The target was the bacterial addiction module toxin RelE: MNLKIVVRKQAEADIAAAAIWYDQQNPGLGTEYLRAVDVCIASIARNPAMYATVYRTVKRALLRRFPYGIFYIITNENIVIIACLHGKQNPNRIKSRS

The starting antibody Fv, with heavy (H:) and light (L:) chains each numbered sequentially: VH: QVQLQQSGAELVKPGASVKLSCTPSGFSIIALYMQWVKQRPEQGLEWIGRIDADEGETKYDPKFQGKATITADTSSNTAYLQLSSLTSEDTAVYYCASLFKNPFGASGPFYWGQGTTVTVSS VL: DIEMTQSPSSLGVSVGEKVTMSCKSSQNLFSSDVKKNLLAWYQQKPGQSPKLLIYWASTRYSGVPDRFTGTGSGTDFTLTISSVKAEDLAVYYCQQHYSDLVTFGAGTKLELK

Predicted structure:
């Protein structure tokens, strides 16, 4: 099955904000964070059913090295990335986005 | 880098309301905390409040409760400041300011708009 | 509510002079999560919007000249200009970004003698 990856605007905003924040910590760390995101999305694309469901149909894949999770749903045509959130951020965002 | 474009100057009568706008470029408003700051002529900076446009959550300085309403429209990528029941004390430059969201709360403003002058005259 | 107290309110200087201004907060601004003091400095020239100089007490924003240095921790912070230029004549504001309720100092005006 060869589902397309679709990244929602809210997830794009999550990813961009975190990358900027990591660069503020240490120049270049934002780039490392973005690479971890790319690797995680690629892993989801290869086996979208592999990761645990955390709320209704929403699944979560954890990033390597960074304490973030990528949240997604699977539709007939797409894998939809709906969030990329830090473990300390309010999980209720998933409910409003799903 | 975020550039913030604010709406033009306003000349208004006492008792009226005014609605100011601020549009970031380069990033979605969803990635930002959008904030408003008041500066009266030859006076300091007063933080009004902020909005998380994604969740709709707002926070205000108590001084501006009932005076200011901050909203956002994600489809137009624009934040708004509405000021009600205007008096001469509301004559000021109003700045929008933004910062990127982060997991540890709202850091201070990093990017400022050019300001919008509101003049309340009888 | 975190009160921010700046001193002096104004400061007369000559070009080339070293100047120091103070910002004190009513609460400790150190965040253990970020491992930084959440204090920023802004420069505002007449007729212009404020511009970020320093964030996290001591980190210069991109493009800010080396002559601007932020120091301090906890509740006591200092902005130093090592050799004042005419273009540095402005009002300088400190601002805490530790609390969800943001507050500014009253400002220090830097003007020519």

All structures and effects described here are a model's predictions, and none was tested in the laboratory.

The first variant, H:K101P, replaced a CDR-H3 lysine that sat near the like charge of target R93. By the model, it was far less likely to bind than the starting design, which remained the reference. No reliable pose emerged. Proline removed a possible repulsion, but it may have cost the loop its shape or a useful long side chain.

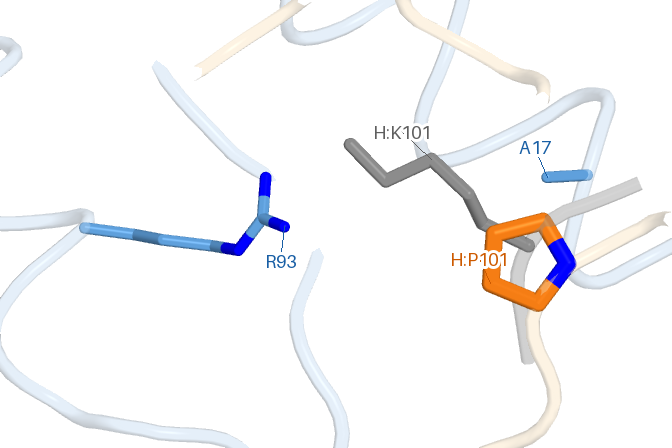
H:K101P beside target A17 and R93, with the old side chain in gray, the new one in orange and target residues in blue. Throughout, dashed lines are the polar contacts of just the one model drawn; the discussion ignores those that don't recur across predictions.

H:N102F/H:F104V changed two CDR-H3 residues that lay against target W21, with H:F104 also reaching target K88. The pair was expected to hurt badly. The model could not place the antibody with confidence, so the cause is uncertain, though enlarging one side chain and shrinking the other may have spoiled the fit around the tryptophan.

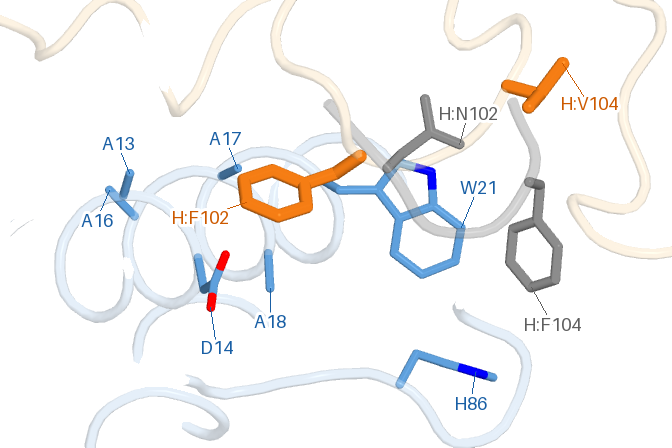
H:N102F/H:F104V laid onto the reference pose, near target A17, W21 and H86.

In H:D54L/H:F110D, the CDR-H2 aspartate had formed a salt bridge with target R97, while the CDR-H3 phenylalanine had no stable target contact. Predicted binding became much less likely, and the pose was uncertain. Either losing the salt bridge or putting a charge in place of an aromatic ring could have been responsible.

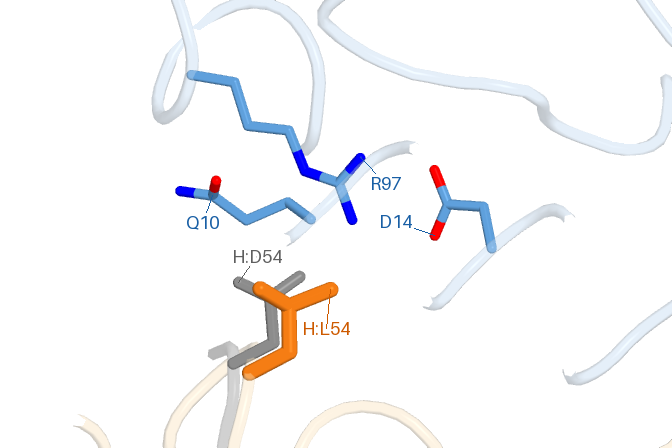
H:D54L laid onto the reference pose, with target Q10, D14 and R97.

H:P103R altered the CDR-H3 proline that rested on target H86 and Q89. This mutation was expected to hurt greatly. No dependable complex was predicted, but a long, charged, flexible arginine was plausibly a poor substitute for a compact ring that also constrained the loop.

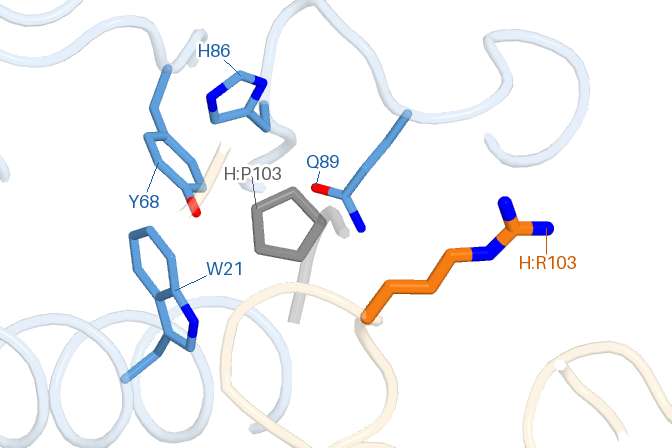
H:P103R laid onto the reference pose, among target W21, Y68, H86 and Q89.

H:D52E/H:F104P lengthened a CDR-H2 acid paired with target R93 and replaced the phenylalanine lying on target W21 and K88. The model rated the variant far less likely to bind and gave it no clear placement. Both variants that removed H:F104 fared poorly, which suggests a need for its ring, although neither changed it alone.

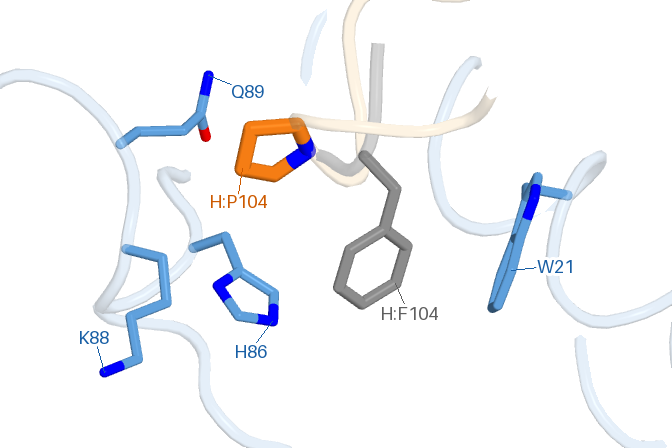
H:F104P with target W21, H86, K88 and Q89.

H:I30L exchanged a CDR-H1 isoleucine, in contact with Q10 and A13 on a target helix, for its isomer. The variant was far more likely to bind, by the model, and became the reference. The leucine lay against target K9 and Q10, and framework residue L:Y55 gained contact with target Q24. Moving the side chain's branch point outward probably suited the helix surface and may have let the whole Fv settle differently.

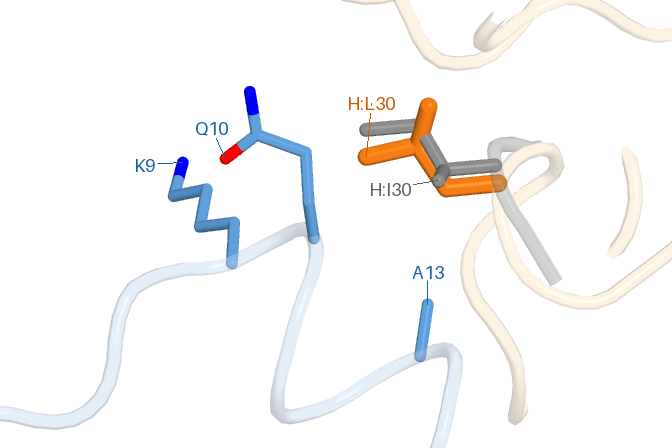
H:I30L with target K9, Q10 and A13.

Next, H:K101R/L:Y61H changed the lysine near target R93 and a CDR-L2 tyrosine with no lasting hold on the target. Together they were expected to help, and both were carried into the reference. H:R101 formed a salt bridge with target D14, though it lay near the positive target residues R93 and R97. H:D54 now sat close to the like charge of target D14, and H:P103 lost a contact it had acquired with target W21. L:H61 made no steady contact, so arginine's reach to the target acid is the likelier explanation, but it was not tested separately.

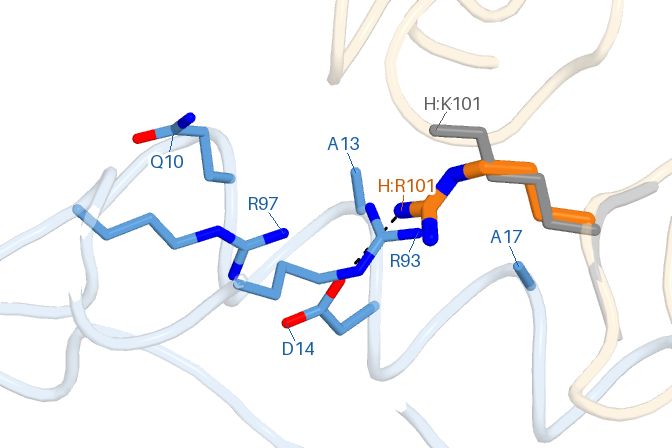
H:K101R near target D14, R93 and R97.

L:D33Y/L:Y55S replaced the CDR-L1 aspartate that formed a salt bridge with target K88 and the tyrosine resting on target Q24. By the model, this made binding less likely. L:Y33 still touched K88 but could not pair with its charge, and the short L:S55 lost contact with the target. H:P109 and L:W56 also came off Q24, while H:F100 gained target A17. The lost charge pair and the thinner packing around Q24 could both have contributed.

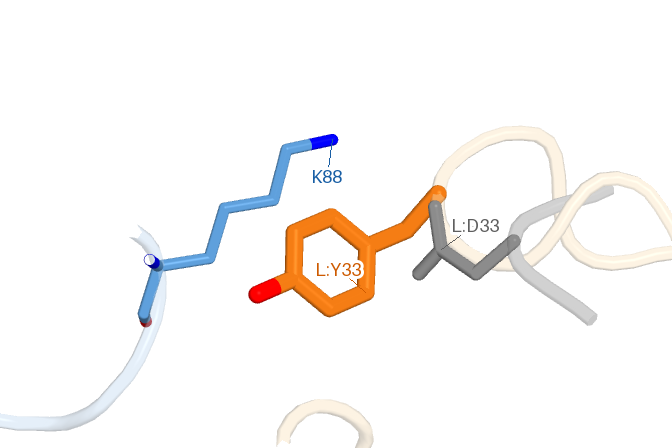
L:D33Y beside target K88.

H:D52P/H:E55D addressed the CDR-H2 acids around target R93. In the reference, H:D52 only grazed that arginine, whereas H:E55 lay along it and formed a salt bridge. The combination was expected to hurt. The proline made no stable contact, and H:D55 scarcely reached R93. Keeping the charge was apparently not enough when the side chain was shorter, although proline may also have bent the loop.

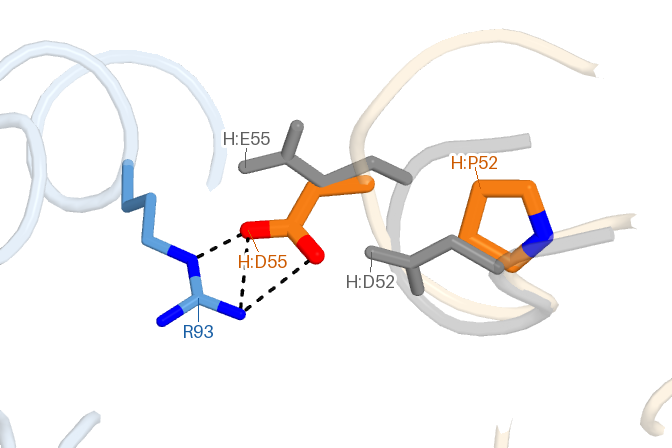
H:D52P/H:E55D with target R93.

The single mutation H:P109L replaced a CDR-H3 proline that sat against target Q24. The model judged the result less likely to bind. Leucine did not keep that contact, and H:F27 in CDR-H1 came away from target I20. New packing of H:F100 on target A17 and of H:F110 on Q24 evidently did not compensate. The proline may have held the loop in a shape that positioned other residues well.

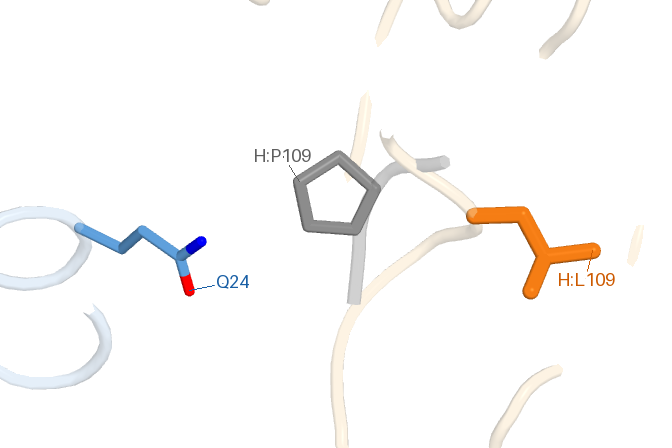
H:P109L beside target Q24.

H:E55L/H:R101P removed the glutamate paired with target R93 and the arginine paired with target D14. A large drop in the predicted likelihood of binding followed. H:L55 still lay against R93 and H:P101 touched target A17, but the salt bridges were gone. H:P103 traded target Q89 for W21, and H:P109 left target Q24. Because proline alone at H:101 had already been very unfavorable, it is the stronger suspect.

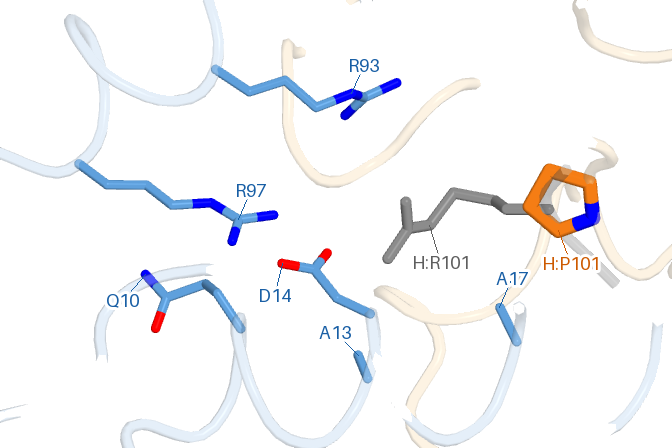
H:R101P near target D14, A17, R93 and R97.

H:D54Q/H:N102I changed the asparagine on target W21 and an aspartate that by then bridged target R93 and R97 while lying near target D14. These mutations were expected to hurt severely. Without a trustworthy pose, the contacts could not say why. Neutralizing the acid and placing a branched side chain beside W21 are both plausible causes.

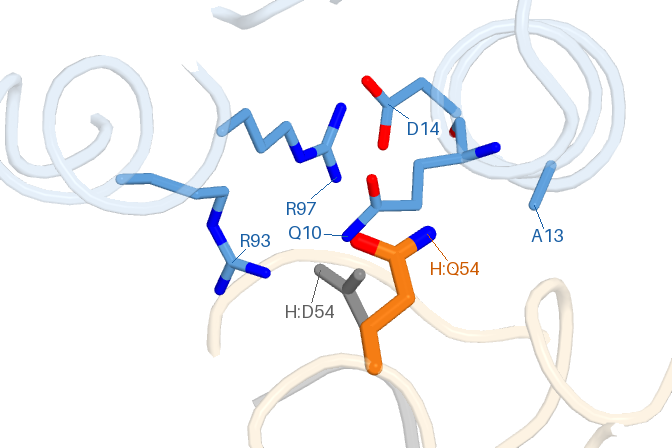
H:D54Q laid onto the reference pose, near target D14, R93 and R97.

The same aspartate was replaced in H:D54Q/L:V34F, this time with a CDR-L1 valine that had no regular contact with the target. The variant was far less likely to bind, by the model. H:Q54 made a hydrogen bond to target R97 in place of the salt bridges, and L:F34 merely brushed target W21. H:P103 lost target Q89, and H:P109 lost target Q24. A neutral amide probably could not stand in for an acid between the arginines, even though it would ease repulsion from D14. The phenylalanine may share the blame.

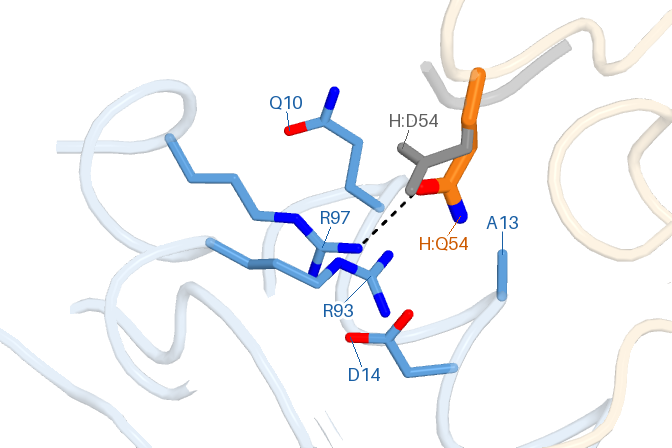
H:D54Q with target Q10, D14, R93 and R97.

H:E55L/H:S107N replaced the glutamate that formed a salt bridge with target R93 and a CDR-H3 serine that only skimmed target W21. The pair was expected to help, and this variant became the reference. H:L55 lay against target N92 and R93, while H:N107 had no stable contact. H:R101 gained packing on R93 and H:P103 regained W21, although H:P109 lost target Q24.

Leucine can cover the nonpolar stem of an arginine, which may have been worth more than another charge pair when H:D52 and H:D54 were already nearby. An indirect effect of H:S107N cannot be excluded. The result also supports proline as the main problem in H:E55L/H:R101P.

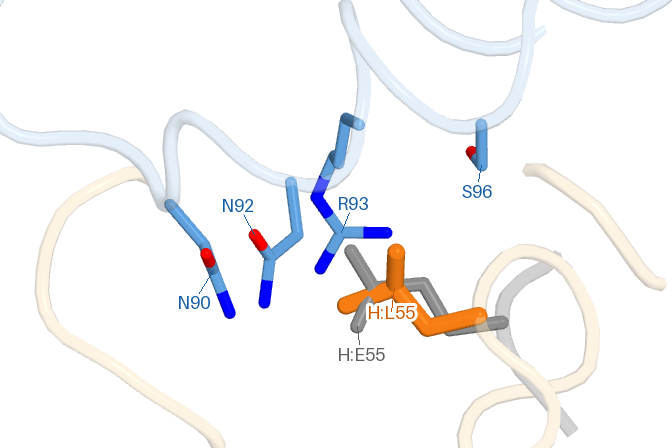
H:E55L with target N90, N92, R93 and S96.

H:D54Y/H:P103E changed the aspartate bridging target R93 and R97 and the proline now resting on target W21 and H86. By the model, binding was much less likely, and no convincing pose was found. The result matched earlier losses at both positions, suggesting that the acid, the proline or both were needed.

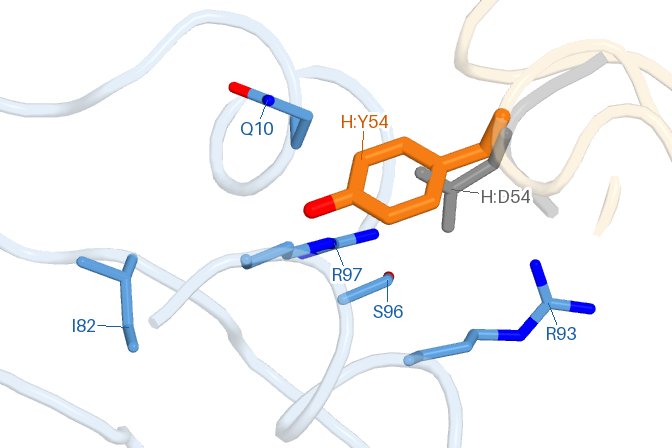
H:D54Y laid onto the reference pose, near target R93, S96 and R97.

In H:A31I/L:Y55R, the CDR-H1 alanine had touched target A13, and the framework tyrosine had lain on target Q24. The changes were expected to hurt a great deal. H:I31 reached target A13 and A17, but H:F27 lost target A16 and I20, and H:L30 lost target Q10. L:R55 made only glancing contact with Q24. The bulkier isoleucine may have pushed CDR-H1 off the helix, while arginine may have been a poor replacement for a flat ring.

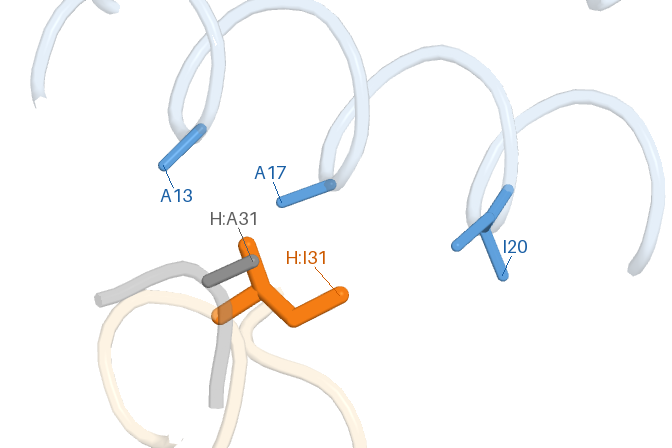
H:A31I with target A13, A17 and I20.

The best design overall carried H:I30L/H:E55L/H:K101R/H:S107N/L:Y61H. By the model, it was far more likely to bind than the starting design, and its interface was predicted with confidence.

Its sequence was: VH: QVQLQQSGAELVKPGASVKLSCTPSGFSILALYMQWVKQRPEQGLEWIGRIDADLGETKYDPKFQGKATITADTSSNTAYLQLSSLTSEDTAVYYCASLFRNPFGANGPFYWGQGTTVTVSS VL: DIEMTQSPSSLGVSVGEKVTMSCKSSQNLFSSDVKKNLLAWYQQKPGQSPKLLIYWASTRHSGVPDRFTGTGSGTDFTLTISSVKAEDLAVYYCQQHYSDLVTFGAGTKLELK

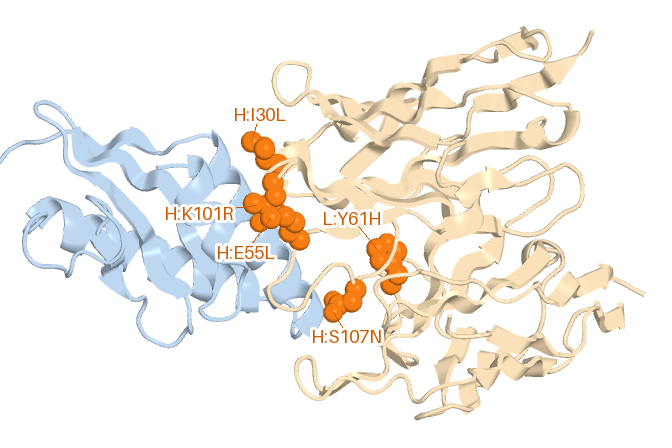
The whole final complex, with the target in pale blue, the binder in pale orange and the side chains that differ from the start as orange spheres.

For this target, the predictions favor close nonpolar packing along the helical surface from K9 to I20. Leucine at H:30 against target K9 and Q10 was the only gain traced to a single mutation. Beside it, a small H:A31 met target A13, H:F27 covered target A16 and I20, and H:F100 also lay on I20. Around target W21, H86 and K88, the predictions favor keeping H:N102, H:P103 and H:F104, with an acid at L:33 for the lysine. Near target Q24 and Q25, they favor the aromatic rings of L:Y55 and L:W56, with H:Y111 hydrogen bonding to Q24 and proline retained at H:109.

At the charged patch, the favored arrangement has aspartate at H:52 for target R93, aspartate at H:54 for target R93 and R97, arginine at H:101 for target D14, and leucine at H:55 against target N92 and R93. The clearest things to avoid are proline at H:101, arginine at H:103 and leucine at H:109, each of which was expected to hurt on its own. Paired mutations also argue, less directly, against removing the charge at H:54, enlarging H:31 or giving up the rings at H:104 and L:55.